# A nanobody against ribosomal protein uS15, mutation by mutation

The starting design is a nanobody modelled against uS15, a protein of the small ribosomal subunit.

Starting nanobody: QVQLQESGGGLVEAGGSLRLSCLGSGLSSRIFTAGWFRQAPGKEREFVASISYFGDITNYADSVKGRFTISRDNAKNTVYLQMSSLKPEDTAVYYCAGDFPSSPVVWGQGTQVTVSS

Target: MPITKEEKQKVIQEFARFPGDTGSTEVQVALLTLRINRLSEHLKVHKKDHHSHRGLLMMVGQRRRLLRYLQREDPERYRALIEKLGIRG

This is the structural model for those sequences.
């Protein structure tokens, strides 16, 4: 199930650091979280979709690297982000 | 304590080009997203372009897409806006904004760009 343009834009607006920001760490992590959650639900039904499972693992790794970077540079923004998204840091 | 200073504005003929610079003071090689905005007389400030810290994610307003290019040189702590095919409608004060890890978003004081017909 692809992410719609409307869903993507709603996430961007919620996490942007300023109007038009599409690339801050918060926006990138939020978009990855949306994609990860969607793909995880897909894989609960399509358990033999090994291609998508590989993609999920890559996105989880990418999100982890961004979160570790944010945690190092700004622990308070990191905590706010993981709390807002409901993810484990 | 963190400041942004725009430069490179001026008077240019329609169809011409300018390169704006946004220099950060007190910045290190820290993660931040940057953007350019503009405000013409009697109008609200509008988004022009943004760029992620690593430069791999950019965004442009439809009105400037294909004519303006945002870029950055992190070694110089500087963000650029290359403006080409300038039109009188591009006349405005151009502001730089920067997101800093331990700071609220910082705005520069602006640089005037005037495009004559």
């Amino acid at each position: 199930m692809p992410i719609t343009k409307e869903e993507k834009q709603k996430v961007i607006q919620e996490f942007a650091r300023f109007p038009g920001d599409t690339g801050s760490t918060e926006v990138q992590v939020a978009l990855l979280t949306l994609r990860i959650n969607r793909l995880s639900e897909h894989l609960k039904v399509h358990k033999k979709d090994h291609h998508s499972h590989r993609g999920l693992l890559m996105m989880v790794g990418q999100r982890r690297r961004l979160l570790r970077y944010l945690q190092r540079e700004d622990p308070e923004r990191y905590r706010a982000l993981i709390e807002k998204l409901g993810i484990r840091g | 304590q963190v400041q942004l200073q725009e430069s490179g504005g001026g008077l240019v003929e329609a169809g011409g080009s300018l390169r704006l610079s946004c220099l950060g003071s007190g910045l290190s090689s820290r993660i931040f997203t940057a953007g350019w905005f503009r405000q013409a007389p009697g109008k609200e400030r509008e988004f022009v372009a943004s760029i992620s810290y690593f430069g791999d994610i950019t965004n442009y307003a439809d009105s400037v897409k294909g004519r303006f290019t945002i870029s950055r040189d992190n070694a110089k702590n500087t963000v650029y806006l290359q403006m080409s095919s300038l039109k009188p409608e591009d006349t405005a004060v151009y502001y730089c904004a920067g997101d800093f890890p331990s700071s609220p978003v910082v705005w520069g004081q602006g640089t005037q760009v005037t495009v004559s017909s």

Residues are numbered sequentially along each chain, not by an antibody scheme. All structures and effects on binding here are computed predictions, not measurements, and may be mistaken.

The nanobody sits over a target loop running from Arg17 to Ser24. Its Thr33 in CDR1, framework Phe37, Ser50 in CDR2 and Val105 in CDR3 gather around target Phe18. Binder Ser50 and Asn59 hydrogen-bond to the backbone of target Gly20, while binder Phe47 rests against that glycine. In CDR3, Asp99 forms salt bridges with target Arg17 and with Arg77 on a neighbouring helix.

## I31F and D99W

With I31F and D99W together, predicted binding is much weaker than for the starting design. Binder Ile31 has no consistent target contact, whereas Asp99 pairs with target Arg17 and Arg77. The mutant cannot be placed reliably on the target. Losing the negative charge is a plausible cause, though the mutations are not separated here.

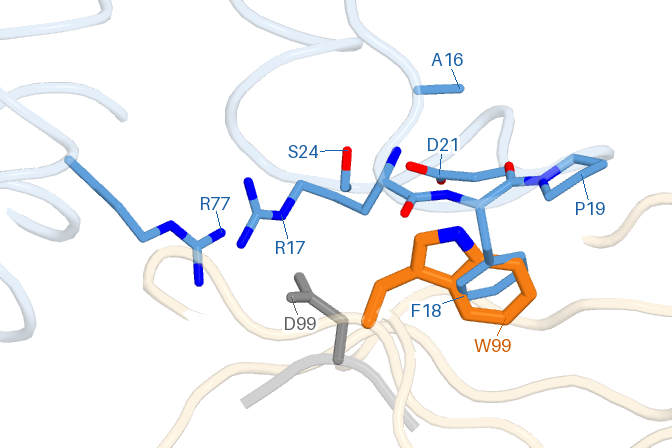
D99W laid onto the earlier pose, with the old side chain gray, the new one orange and target residues, including Arg17, Phe18 and Arg77, blue. These views use one predicted model apiece and draw its polar contacts as dashes; the text goes by what most predictions agree on, which may be fewer bonds.

## F100W

F100W also makes predicted binding much weaker. Binder Phe100 hydrogen-bonds to target Arg77 through its backbone, which tryptophan could in principle do too, yet no dependable binding mode emerges. The contacts do not explain this loss.

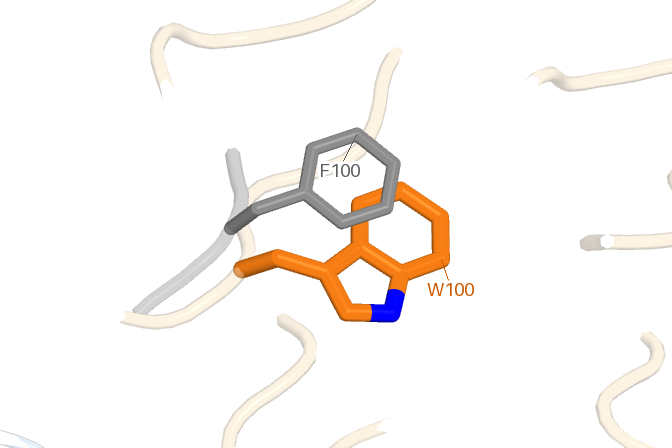
F100W, with no target residue near enough to be drawn.

## T33V and S103H

Predicted binding is stronger with T33V and S103H, and both are carried forward. Binder Thr33 touches target Phe18 and Ser24; Val33 keeps these and adds Arg17 and Asp21. Binder His103, like the serine before it, only grazes target Arg17. Binder Asp99 also no longer lies close to the like-charged target Glu26.

Valine replaces threonine's hydroxyl with a methyl group, which may better suit the neighbouring aromatic ring, but neither mutation can be credited alone.

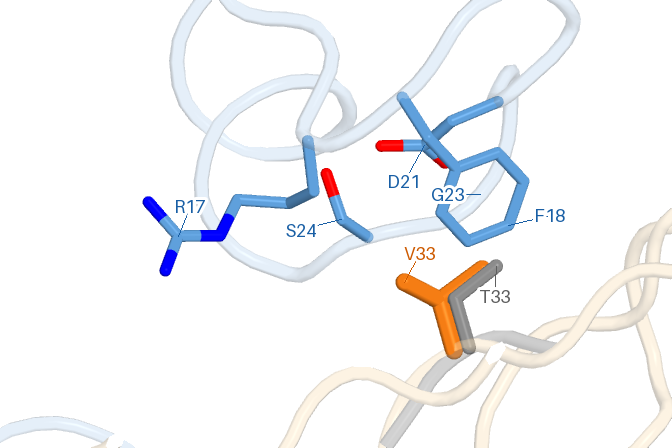
T33V among target Arg17, Phe18, Asp21, Gly23 and Ser24.

## S52Q

S52Q leaves predicted binding much weaker than for the best design so far. Binder Ser52 lies against target Gly23, and with glutamine the complex becomes uncertain. Since glycine lets a partner come very near the backbone, there may be no room for a longer side chain.

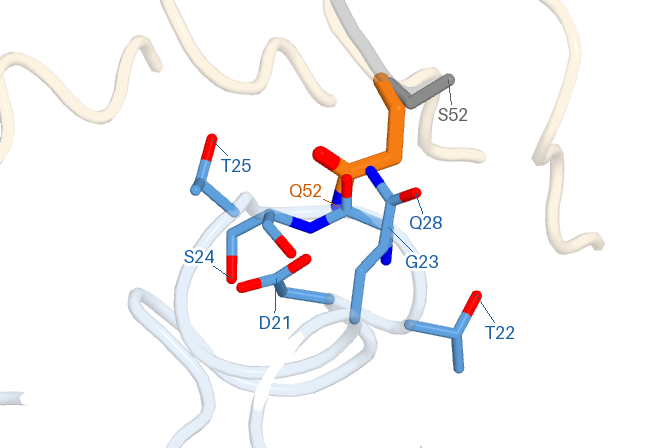
S52Q laid onto the earlier pose, near target Thr22, Gly23 and Gln28.

## S102R

S102R strengthens predicted binding and joins the best design so far. Binder Ser102 hydrogen-bonds to target Asp74 through both side chain and backbone. Arg102 retains the backbone bond, bonds to the backbone of target Glu73, and lies along Asp74 and Pro75. Its longer reach probably helps. Positive charge may also suit this acidic stretch, although no salt bridge appears.

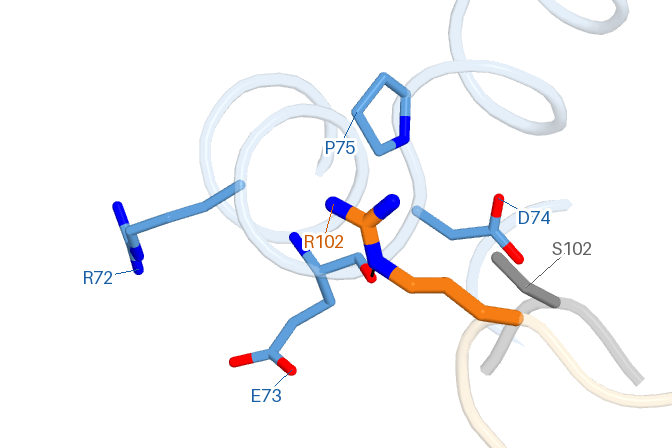
S102R beside target Arg72, Glu73, Asp74 and Pro75.

## I57Q and F100R

Combining I57Q with F100R gives much weaker predicted binding. Binder Ile57 covers target Thr22, Gly23 and Gln28, but Gln57 reaches only Gln28. Binder Arg100 preserves the backbone bond to target Arg77. Elsewhere, binder Val33 trades target Arg17 for Gly23, and binder Val105 gains target Phe18. Thinner packing at 57 or a new positive charge near the target's arginines could each contribute.

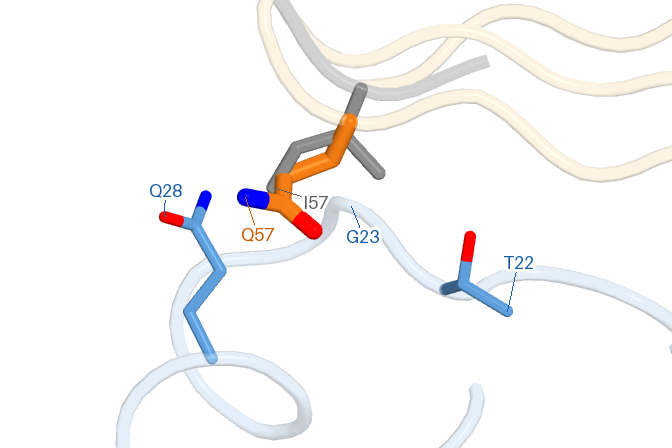
I57Q with target Thr22, Gly23 and Gln28.

## S50T

For S50T, predicted binding is weaker. Binder Thr50 keeps serine's contact with target Phe18 and its hydrogen bond to the Gly20 backbone, and now also presses against Gly20. Binder Val105 gains target Phe18 as well. These contacts offer no clear reason for the decline, a reminder that extra contact need not mean a better fit.

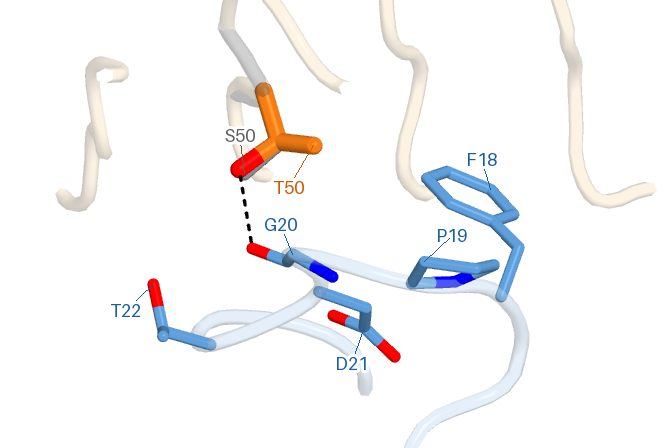
S50T beside the target loop from Phe18 to Thr22.

## D99N

D99N sharply weakens predicted binding. Binder Asp99 makes salt bridges with target Arg17 and Arg77, while the asparagine mutant has no trustworthy placement. This is an informative comparison: asparagine is nearly the same size and shape but neutral, so the charge itself seems to matter.

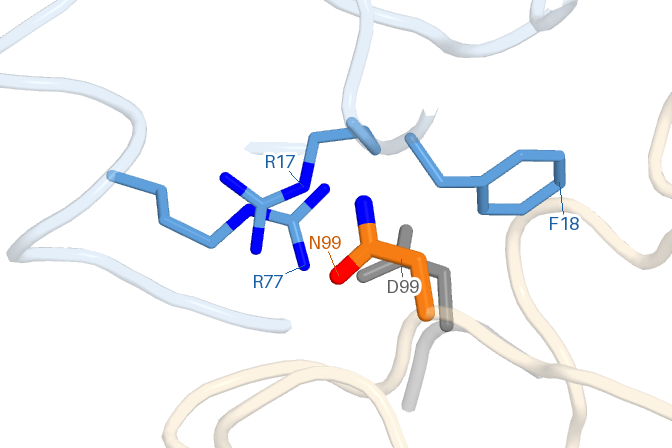
D99N laid onto the earlier pose, with target Arg17, Phe18 and Arg77.

## S50Y and N59Y

The mutant carrying S50Y and N59Y has much weaker predicted binding. Both original binder residues hydrogen-bond to the backbone of target Gly20, and with tyrosines the nanobody's position is unresolved. Tyrosine has a hydroxyl too, but holds it beyond a bulky ring, probably too far out to replace these short-range bonds.

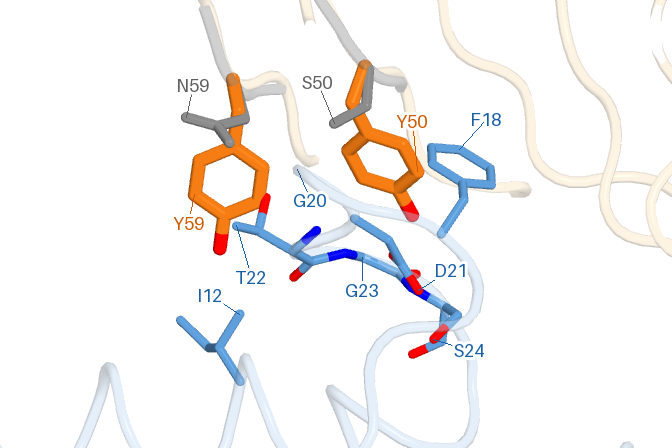
S50Y and N59Y laid onto the earlier pose, around target Phe18, Gly20 and Thr22.

## D99Y

Predicted binding becomes much weaker with D99Y. No convincing complex replaces the one in which binder Asp99 bridges target Arg17 and Arg77. An aromatic ring can stack against arginine, but here that seems a poor substitute for a negative charge.

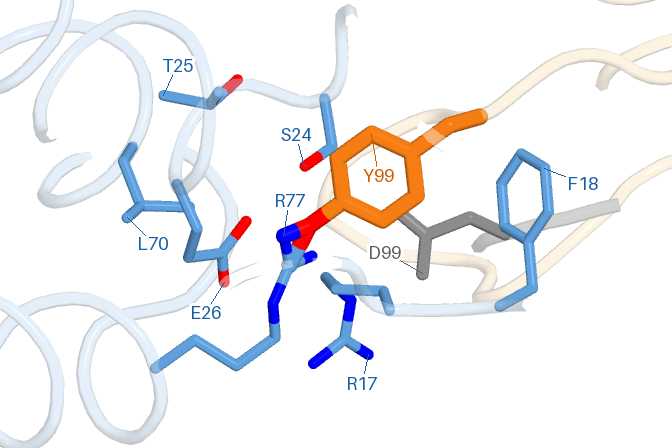
D99Y with target residues including Arg17, Glu26 and Arg77.

## V33P

V33P greatly weakens predicted binding. Binder Val33 nestles among target Arg17, Phe18, Asp21 and Ser24, whereas the proline mutant lacks a well-defined position. Proline is also small and nonpolar, but it restricts the backbone and removes an amide hydrogen, so it may distort CDR1.

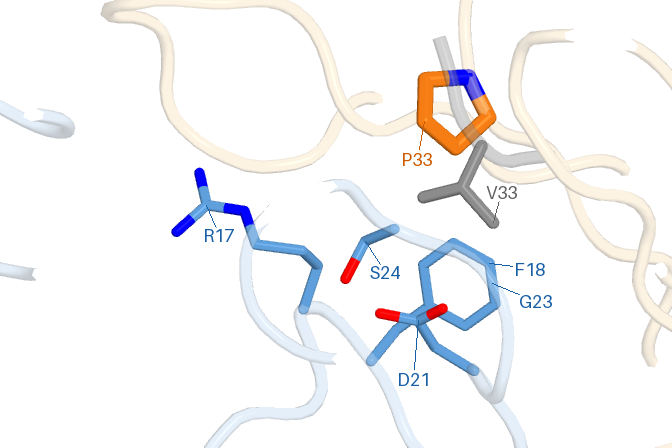
V33P laid onto the earlier pose, among target Arg17, Phe18, Asp21 and Ser24.

## G35V

With G35V, predicted binding is much weaker. Binder Gly35 only brushes target Phe18. Valine makes fuller contact, but the nanobody shifts: its Val33 loses target Arg17, Phe18 and Asp21 while gaining Gly23. Binder Phe37 and Tyr53 pick up target Gly20 and Tyr69, respectively. The added side chain appears to push the target loop out of its seat.

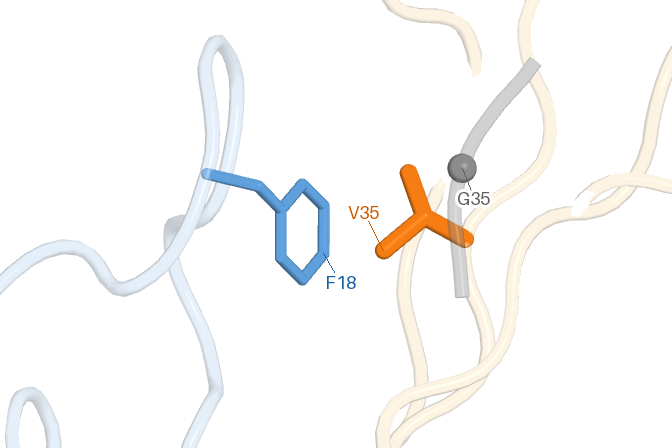
G35V next to target Phe18.

## F32W

F32W makes predicted binding much stronger, and the best design so far now carries it alongside T33V, S102R and S103H. Binder Phe32 contacts only target Glu73. Trp32 spreads across the helical residues Tyr69, Leu70, Glu73 and Arg77 of the target, and hydrogen-bonds to Tyr69.

Tryptophan's broader ring system and NH donor probably suit this mixed polar and nonpolar surface. Binder Val33 also gains target Gly23. The improvement comes despite binder Asp99 again lying near target Glu26.

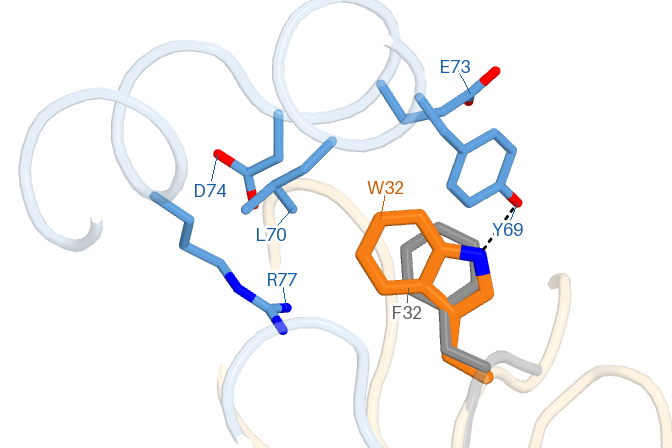
F32W with target Tyr69, Leu70, Glu73, Asp74 and Arg77.

## G35K

Against the updated design, G35K gives much weaker predicted binding. Binder Gly35 scarcely meets target Phe18, and the lysine mutant cannot be positioned with any certainty. As with valine, crowding is a likely cause, perhaps compounded by burying a charge.

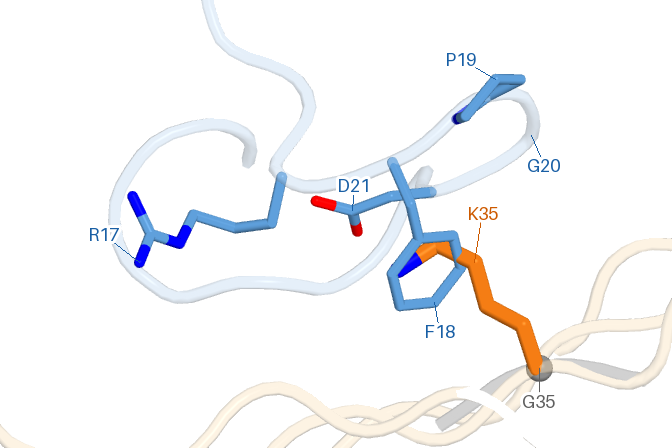
G35K laid onto the earlier pose, beside target Arg17 through Asp21.

## N59R

Much weaker predicted binding follows N59R. Binder Asn59 bonds to the backbone of target Gly20 and touches Thr22; with arginine, the arrangement of the complex is unclear. Arginine can donate hydrogen bonds, but is probably too long to reproduce this one.

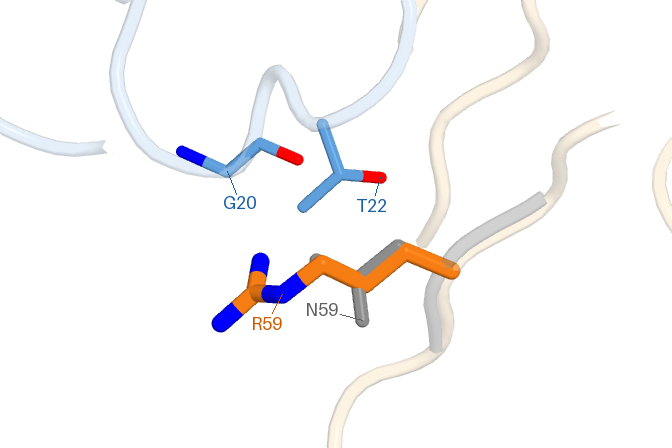
N59R laid onto the earlier pose, near target Gly20 and Thr22.

## G35Y

G35Y weakens predicted binding by a wide margin. Where binder Gly35 skims target Phe18, tyrosine contacts Phe18 and Gly23 and hydrogen-bonds to Asp21 and the Ser24 backbone. The nanobody moves, bringing its Phe37, Tyr53 and Phe54 against target Gly20, Tyr69 and Arg65, respectively.

As with G35V, however, binder Val33 loses target Arg17, Phe18 and Asp21. The space left by glycine seems to be part of the fit.

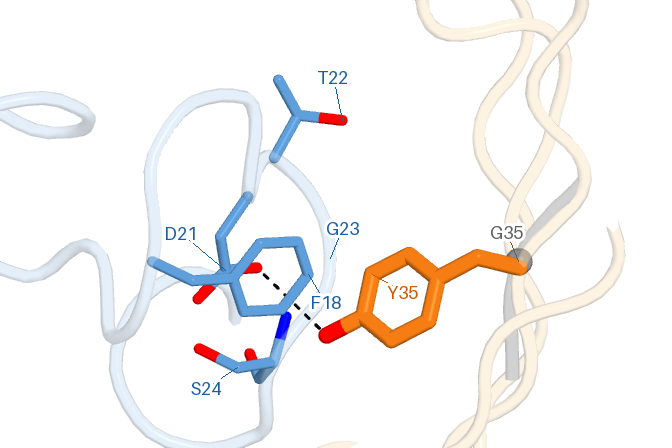
G35Y with the old binder laid onto the new pose, near target Phe18, Asp21, Gly23 and Ser24.

## R30Y and D99W

When R30Y accompanies D99W, predicted binding is much weaker. Binder Arg30 forms a salt bridge with target Glu73, as binder Asp99 does with target Arg17 and Arg77. The mutant removes both charges and yields no reliable complex. The other mutations at 99 suggest that losing aspartate could suffice, so the importance of Arg30 remains open.

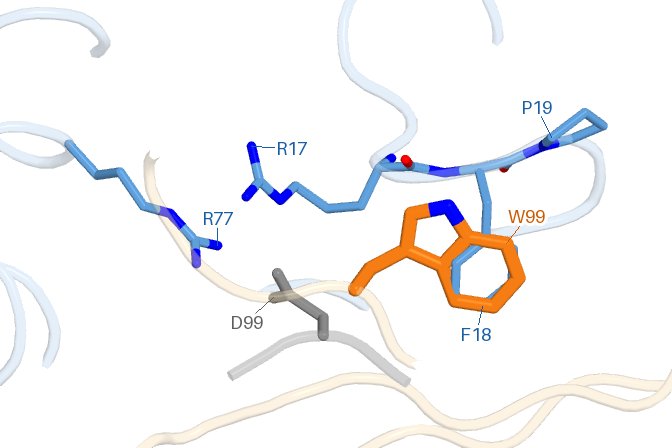
D99W laid onto the earlier pose, with target Arg17, Phe18, Pro19 and Arg77.

## S50L and Y53I

S50L and Y53I together make predicted binding far weaker. Binder Leu50 touches target Phe18 and Asp21 but lacks serine's hydrogen bond to Gly20. Binder Ile53 meets target Tyr69 more fully than the original tyrosine does. Meanwhile, binder Arg30 loses its salt bridge, and binder Val33 loses target Arg17 and Asp21. Extra bulk and a missing hydroxyl at 50 may be responsible, though Y53I could contribute.

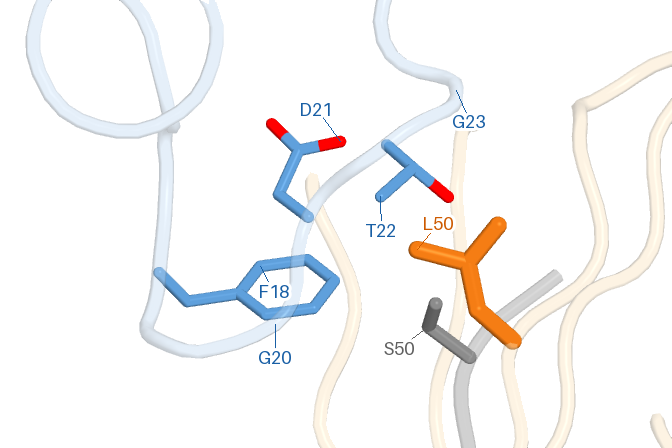
S50L with target residues including Phe18, Gly20 and Asp21.

## V105F

Predicted binding is weaker with V105F. Binder Val105 leans on target Arg17, whereas Phe105 contacts target Phe18 instead. Binder Phe37 loses target Pro19, and binder Phe100 loses its backbone bond to target Arg77. The larger ring seems to win its contact at its neighbours' expense.

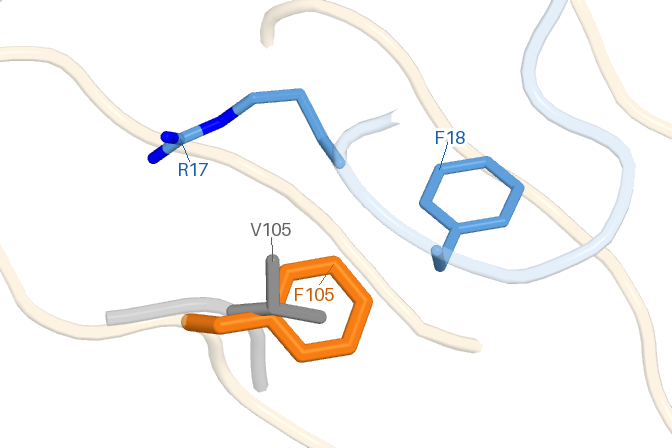
V105F beside target Arg17 and Phe18.

## The final design and what the target wants

The best design overall carries F32W, T33V, S102R and S103H. Its predicted binding is much stronger than the starting design's, and its interface is modelled with confidence.

Final nanobody: QVQLQESGGGLVEAGGSLRLSCLGSGLSSRIWVAGWFRQAPGKEREFVASISYFGDITNYADSVKGRFTISRDNAKNTVYLQMSSLKPEDTAVYYCAGDFPRHPVVWGQGTQVTVSS

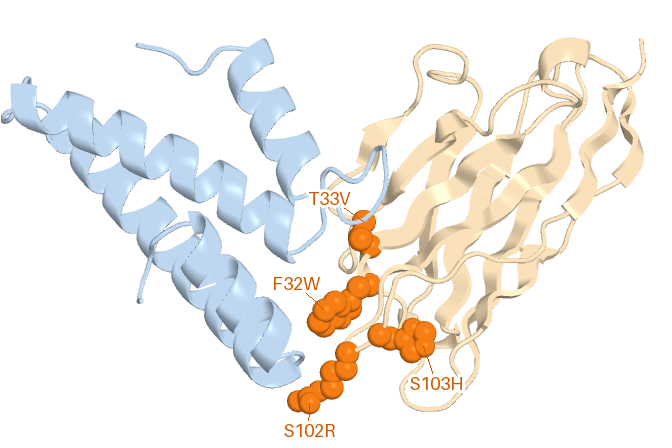
The whole final complex, with the target pale blue, the binder pale orange and side chains that differ from the start as orange spheres.

Along the target loop from Arg17 to Ser24, the predictions favor compact binder residues: glycine at 35, serine at 50 and 52, and asparagine at 59, preserving the hydrogen bonds to target Gly20. Binder Phe37, Phe47, Ile57 and Val105 supply nonpolar contact around them. Valine also appears to suit position 33, although its benefit is not separated from that of His103.

Toward the target stretch from Tyr69 to Arg77, the predictions favor more reach, with tryptophan at binder position 32 and arginine at 102. Between these patches, they favor a negatively charged Asp99 on the binder, pairing with target Arg17 and Arg77.

For stronger predicted binding, avoid neutralizing binder position 99, placing proline at 33 or tryptophan at 100, and enlarging the residues that cradle the target loop, even when doing so creates new contacts.